# Designing a minibinder against a Fibrobacter diguanylate cyclase

The target was a diguanylate cyclase from Fibrobacter sp. UWEL.

Target sequence: MVRKRLNMTGIMLDLNGFKAINDTQGHSVGDQALISAAEIFRRGVEDLGIVIRYAGDEFIIMINSQDDIDISTCMSNIRDGFQEFNKNSGASYKLSVSMGFCKLNLDAISVDEFLNEIDSRMYEDKKAYYAKNTQVDRRRS

Starting minibinder: MLNIFKKKGSKIKGEIVYPEPEKVEQDEENIWAAYLKNSKGKRYVLYFRYDKEDNLKDIYQEDL

Co-folded model of the target and the binder:
């Protein structure tokens, strides 16, 4: 018997501006950005869960907890890690991430429904990021 | 960390990057296991099952 209760939290993460890194600095630099981000995610989640590369520049963290402190600690560690990287790494690029999470019981929904839900939550955070970039572009003073 | 990028052009969705997963060598199913600890230090395993097109279809837990 391998199936157990699945009270999980999923965090969908997407690297803001990743296409621009590839387009302006080449795919080798883009790959370095993905590796750097994945390492920050790993350190942020520690032993609470796993890091999954979902597609391209999208990642999922699965945490075996629905405790708000565990969730906020993971997300804060990731934000702090990105700040530290941008300040101290000397990289030719800056890392920025959009994050969305959802507390889910996978006994109640399919994996596909779960993935769609956390993607939707991340998309709302992503919209805020791109709205700021669009506002900057629209100011052609 | 370079192993997360060895399959350039791959369409594998939901590949476990950390911790390093172990393939379950039973029944030729595409199942991968990740070994974890919860916040109380209790160990458990998450299983990830992929279909024949390498899409993630199921996630389930077993306490150790």
């Amino acid at each position: 018997m391998v199936r157990k209760r699945l009270n999980m939290t999923g965090i969908m993460l997407d690297l803001n501006g990743f296409k621009a890194i590839n387009d302006t600095q080449g795919h080798s630099v883009g790959d370095q950005a993905l590796i750097s981000a994945a390492e920050i995610f790993r350190r942020g989640v520690e032993d609470l869960g796993i890091v999954i590369r979902y597609a391209g520049d999208e990642f999922i963290i699965m945490i075996n907890s629905q405790d708000d402190i565990d969730i906020s600690t993971c997300m804060s560690n990731i934000r702090d890690g990105f700040q530290e990287f941008n300040k101290n790494s000397g990289a030719s690029y800056k890392l920025s991430v959009s994050m969305g999470f959802c507390k889910l019981n996978l006994d109640a929904i399919s994996v596909d429904e779960f993935l769609n839900e956390i993607d939707s939550r991340m998309y709302e955070d992503k919209k805020a990021y791109y709205a700021k970039n669009t506002q900057v572009d629209r100011r052609r003073s | 960390m370079l192993n997360i990028f060895k399959k350039k052009g791959s369409k594998i969705k939901g590949e476990i990057v950390y911790p390093e997963p172990e393939k379950v060598e039973q029944d030729e199913e595409n199942i991968w296991a990740a070994y974890l600890k919860n916040s109380k230090g209790k160990r458990y395993v998450l299983y990830f099952r992929y279909d024949k097109e390498d899409n993630l279809k199921d996630i389930y837990q077993e306490d150790l």

All structures and binding outcomes here are predictions from modelled interfaces, not measurements.

## The binder's loops and strands

Trial 1 changed the binder's isoleucine 4 to aspartate, in the N-terminal loop, and tyrosine 47 to phenylalanine, in strand 4. Predicted binding stayed about level. Neither the start nor the variant could be placed reliably on the target, so the start remained the current lead.

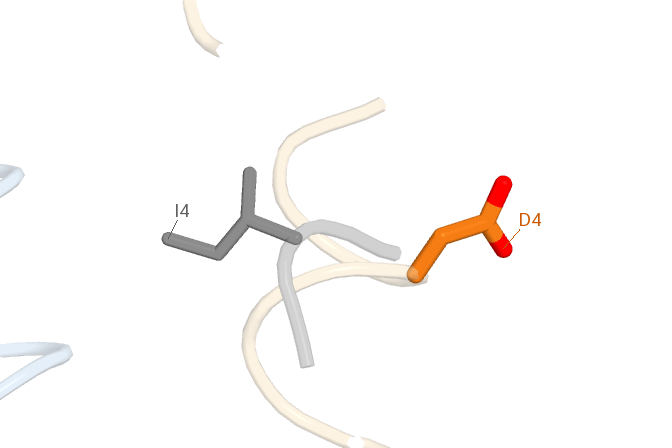
Isoleucine 4 to aspartate, superposed, with the old side chain gray, the new one orange and no target residue (blue elsewhere) near enough to draw. Here and below, any dashes link polar atoms that lie close in one sampled model; a bond that most other predictions lack is treated as absent in the text.

Trial 2, aspartate 58 to glutamate in strand 5, made no real predicted difference. The longer acid left the binding position unresolved.

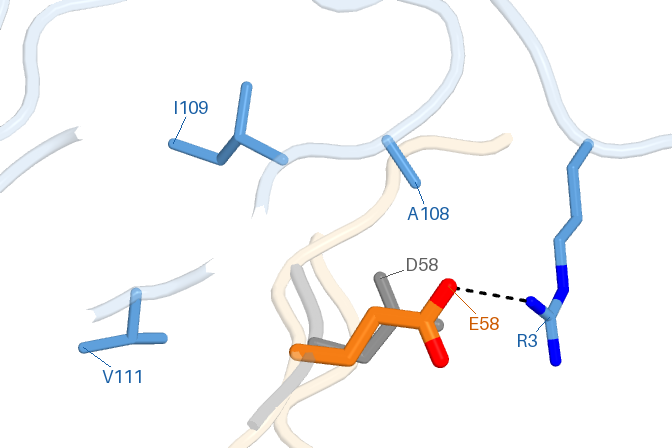
Aspartate 58 to glutamate, with target Arg3, Ala108, Ile109 and Val111.

Trial 3 paired methionine 1 to tryptophan with glutamate 15 to arginine, in strand 1. The predicted effect was neutral. Added bulk and a reversed charge still gave no dependable docking.

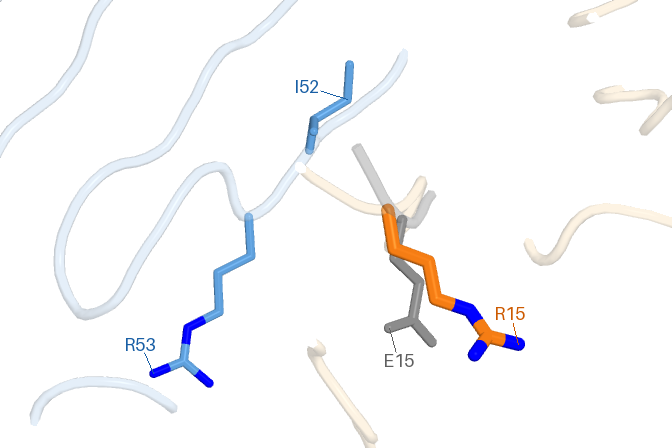
Glutamate 15 to arginine, with target Ile52 and Arg53.

Trial 4 combined glycine 14 to serine in strand 1, proline 19 to aspartate in the following loop, and lysine 57 to valine in strand 5. This was a predicted loss, with no trustworthy contacts to explain it.

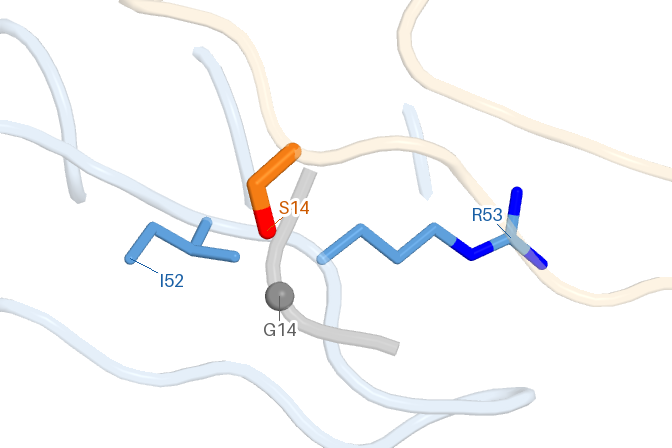
Glycine 14 to serine, superposed, with target Ile52 and Arg53.

Trial 5 changed phenylalanine 5 to isoleucine, tyrosine 18 to isoleucine and aspartate 58 to glutamate. The variant was a poorer predicted binder. It lacked two aromatic rings, but its placement was too uncertain to suggest a cause.

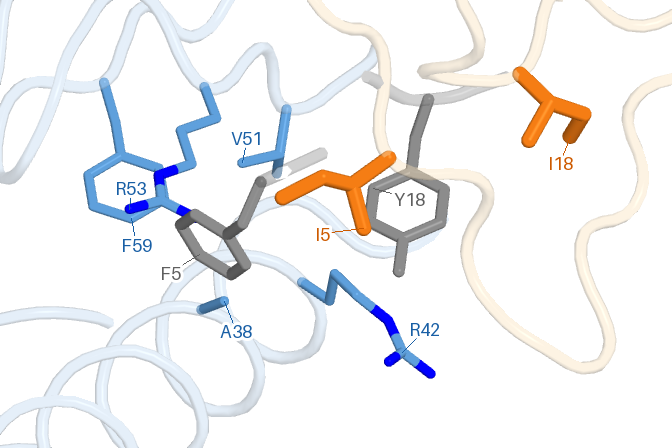
Tyrosine 18 and phenylalanine 5 to isoleucine, superposed, with target Ala38, Arg42, Val51, Arg53 and Phe59.

In trial 6, glutamate 15 to glutamine, proline 19 to leucine and lysine 37 to arginine (strand 3) had a negative predicted effect. Again there was no settled interface to interpret.

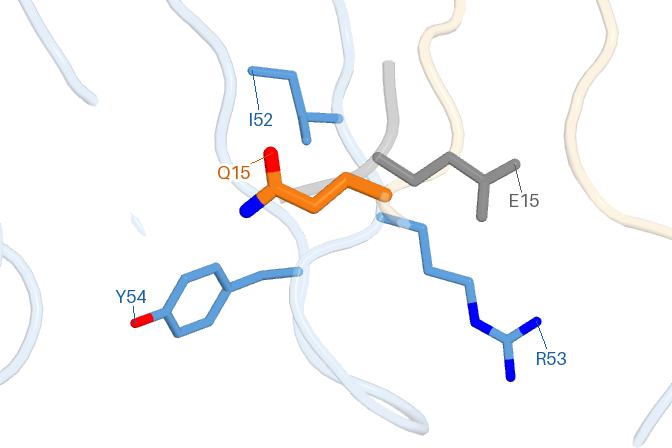
Glutamate 15 to glutamine, with target Ile52, Arg53 and Tyr54.

Trial 7, phenylalanine 5 to glutamine, left predicted binding essentially unchanged. With docking still uncertain, this said little about the ring's value.

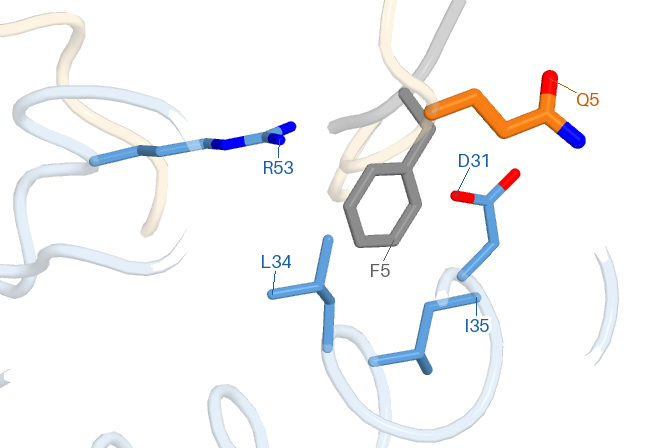
Phenylalanine 5 to glutamine, with target Asp31, Leu34, Ile35 and Arg53.

## The C-terminal tail and the strand edges

Trial 8 changed aspartate 63 to proline, in the binder's C-terminal loop, for a large predicted gain. The binder now docked convincingly, with strands 1 and 5 hydrogen-bonded to target strands. Pro63 itself made no consistent contact, so the benefit was probably indirect, perhaps from stiffening the tail or removing a charge. This variant became the current lead.

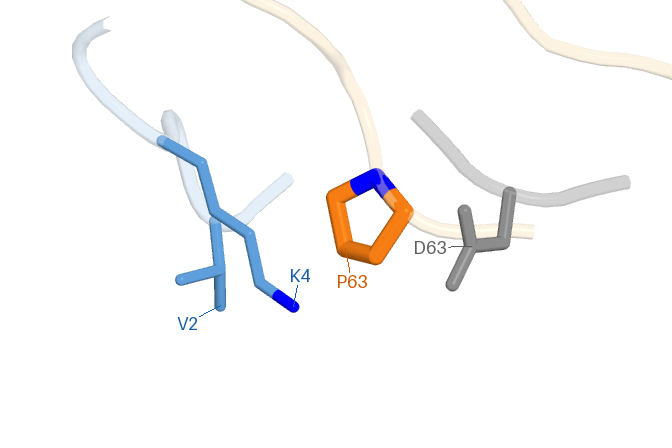
Aspartate 63 to proline, superposed, with target Val2 and Lys4.

Trial 9 brought together isoleucine 16 to serine, tyrosine 18 to valine and glutamine 61 to isoleucine. The result was expected to be a much weaker binder. In the current lead, Ile16 lay against target Ile50, while Tyr18 rested on target Arg42 and paired its backbone with Val51. Gln61 paired with target Lys4 and touched Leu6. The variant had no reliable docking. Smaller side chains at 16 and 18 plausibly gave up packing, though no replacement was isolated.

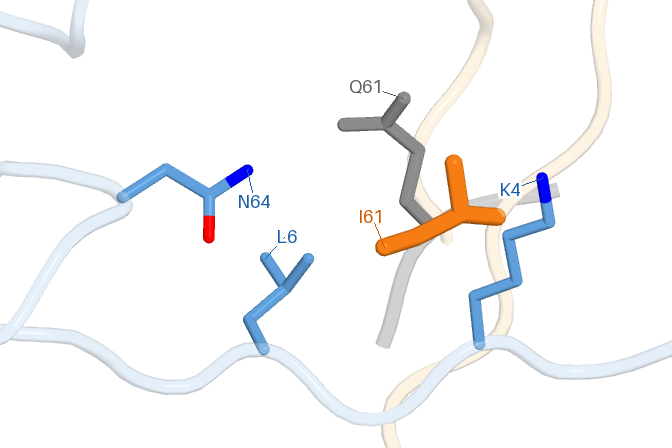
Glutamine 61 to isoleucine, superposed, with target Lys4, Leu6 and Asn64.

Trial 10, glutamate 15 to aspartate with leucine 46 to phenylalanine in strand 4, produced a large predicted loss. Glu15 had formed a backbone hydrogen bond with target Arg53, and Leu46 had sat against target Ile50; afterwards the whole arrangement was uncertain. Aspartate is a poorer strand former, and phenylalanine may have crowded Ile50, so either could have contributed.

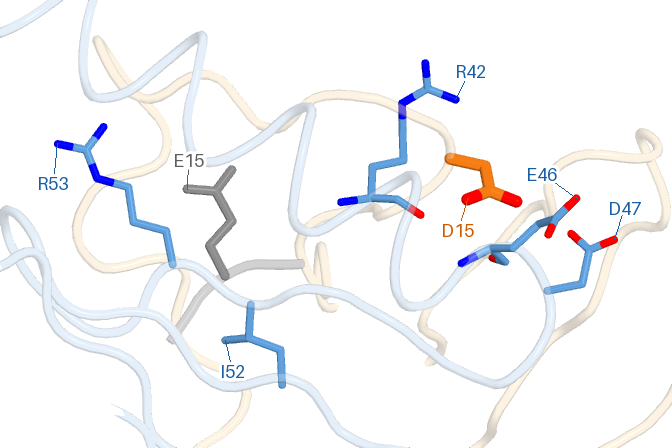
Glutamate 15 to aspartate, superposed, with target Arg42, Glu46, Asp47, Ile52 and Arg53.

## The hydrophobic patch and the target's N-terminal arginines

Trial 11 changed phenylalanine 5 to valine, isoleucine 16 to methionine and lysine 40 to glutamate. The predicted effect was strongly negative. Phe5 had nestled among target Ile52, Tyr54, Ile60, Val111 and Leu115, and Ile16 had covered Ile50, whereas Lys40, in a loop, had no regular partner. Confidence in the docking was lost. Valine was probably too small for that hydrophobic patch, but the other replacements may share the blame.

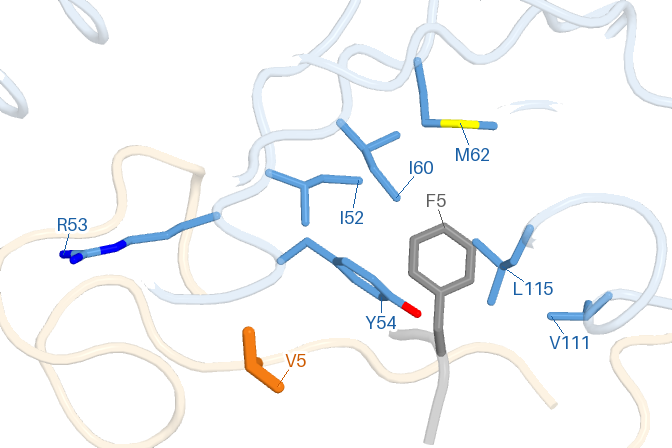
Phenylalanine 5 to valine, superposed, with target Ile52, Tyr54, Ile60, Val111 and Leu115.

Trial 12 combined aspartate 27 to tyrosine in strand 2 with aspartate 58 to glutamate and tyrosine 60 to phenylalanine in strand 5. It gave a better predicted binder. Asp58 had only grazed target Leu106, but Glu58 lay along target Arg5 and formed a salt bridge with it. Phe60 kept the tyrosine's contact with target Arg3, position 27 stayed out of steady contact, and binder Leu56 gained target Leu106.

The glutamate's extra reach is an attractive explanation, although it had done nothing alone in trial 2, before the binder docked reliably. All three replacements entered the current lead.

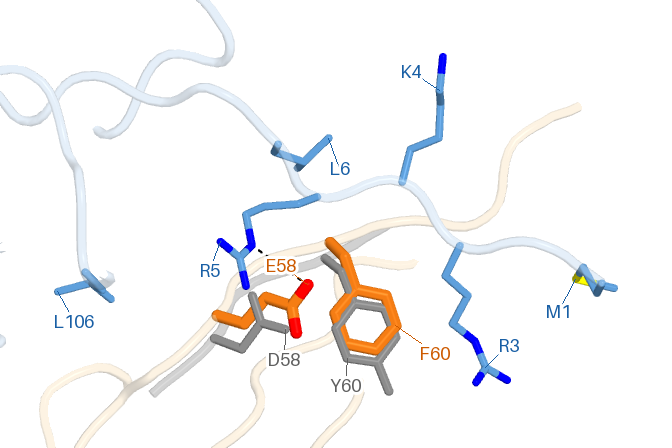
Tyrosine 60 to phenylalanine and aspartate 58 to glutamate, with target Arg3, Arg5 and Leu106.

Trial 13 changed only phenylalanine 5 to histidine, and the predicted loss was large. His5 kept no lasting hold on the patch Phe5 had filled. Binder Lys7 lost its salt bridge to target Asp112, which Lys57 took up, and Leu56 left target Leu106. A smaller, more polar ring apparently could not anchor the loop on this greasy surface.

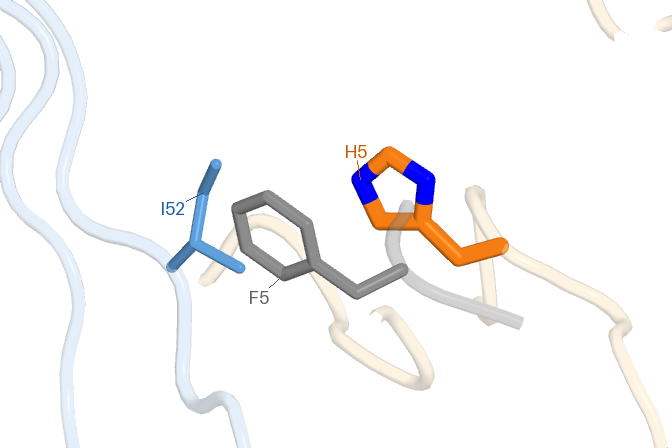
Phenylalanine 5 to histidine, superposed, with target Ile52.

With trial 14, leucine 56 to methionine in the loop before strand 5, the design was expected to be a far weaker binder. Leu56 had touched target Leu106 and Val111; Met56 kept Val111 but exchanged Leu106 for Ile52. Binder Phe5 also lost Val111, and Glu62 lost target Met1. The longer, unbranched chain may have intruded on the space Phe5 used.

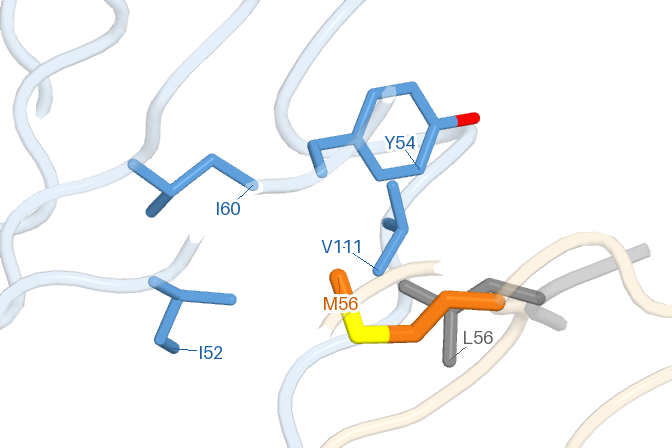
Leucine 56 to methionine, superposed, with target Ile52, Tyr54, Ile60 and Val111.

## The ends of the paired strands

Trial 15 changed glycine 14 to alanine and glutamate 62 to glutamine, with a positive predicted effect. Gly14 had only brushed target Ile52 and Arg53, whereas Ala14 rested against Tyr54. Binder Ile12 also reached Tyr54, and Lys13 gained a backbone hydrogen bond to target Ala55. In the tail, Gln62 contacted target Arg3 where Glu62 had touched Met1. The added methyl may have steadied the start of strand 1, though the two replacements were not tested separately. Both were carried into the current lead.

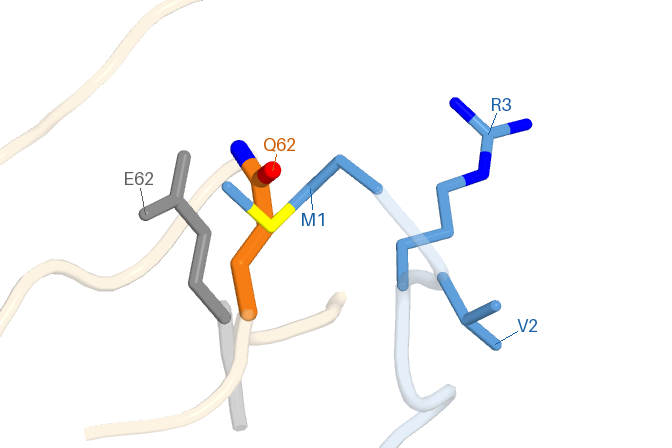
Glutamate 62 to glutamine, with target Met1, Val2 and Arg3.

Trial 16 made lysine 13 to asparagine, leucine 36 to tyrosine in strand 3, and glutamate 58 to aspartate. The variant was a much poorer predicted binder. Asn13 lost the backbone bond to target Ala55 and only skimmed Arg53 and Tyr54, while Tyr36 lost leucine's faint contact with target Ile50. Glu58 had bridged to both target Arg3 and Arg5, but the shorter Asp58 reached only Arg5. Binder Tyr18 shifted toward target Ala38, losing Val45 and its hydrogen bond to the Glu46 backbone. New packing by binder Ile59 and Phe60 apparently did not compensate, and no single replacement could be blamed.

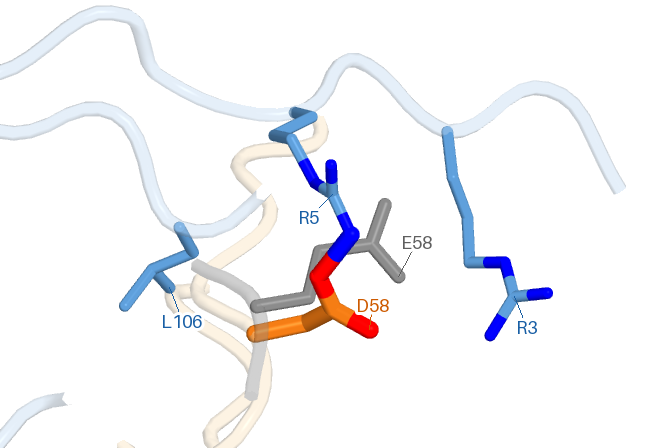
Glutamate 58 to aspartate, with target Arg3, Arg5 and Leu106.

## The assembled interface

The best design came from trial 15 and was a far better predicted binder than the start, with a confidently modelled interface. It carried Ala14, Tyr27, Glu58, Phe60, Gln62 and Pro63.

Final sequence: MLNIFKKKGSKIKAEIVYPEPEKVEQYEENIWAAYLKNSKGKRYVLYFRYDKEDNLKEIFQQPL

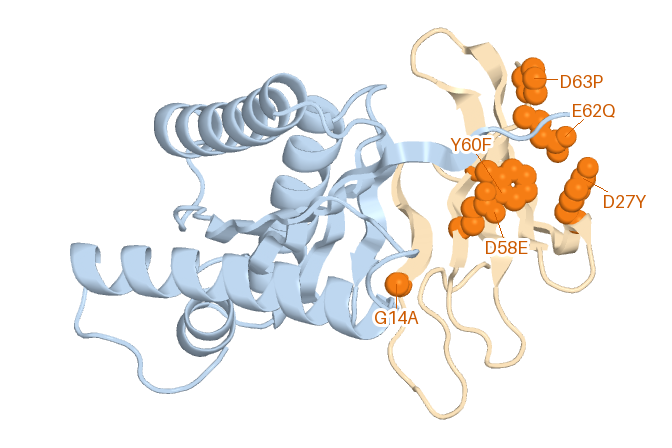
The final complex, with the target pale blue, the binder pale orange and side chains differing from the start as orange spheres.

The predictions favor a binder that pairs backbones along two target edges: binder residues 13 to 18 with target Val51, Arg53 and Ala55, and binder Ile59 and Gln61 with target Leu6 and Lys4. They also favor a large nonpolar ring at binder position 5 and a branched leucine at 56, covering the hydrophobic patch around target Ile52 and Val111. Proline at 63 was favored despite having no steady contact.

On less direct evidence, the predictions favor aliphatic Ile16 and Leu46 over target Ile50, aromatic Tyr18 beside target Arg42 and Val45, a small alanine at 14 against target Tyr54, and a glutamate at 58 long enough to reach target Arg3 and Arg5. The clearest things to avoid in the docked binder are histidine at 5 and methionine at 56. Shorter side chains at 15, 16, 18 and 58 also look risky, though they lowered predicted binding only in combination with other replacements.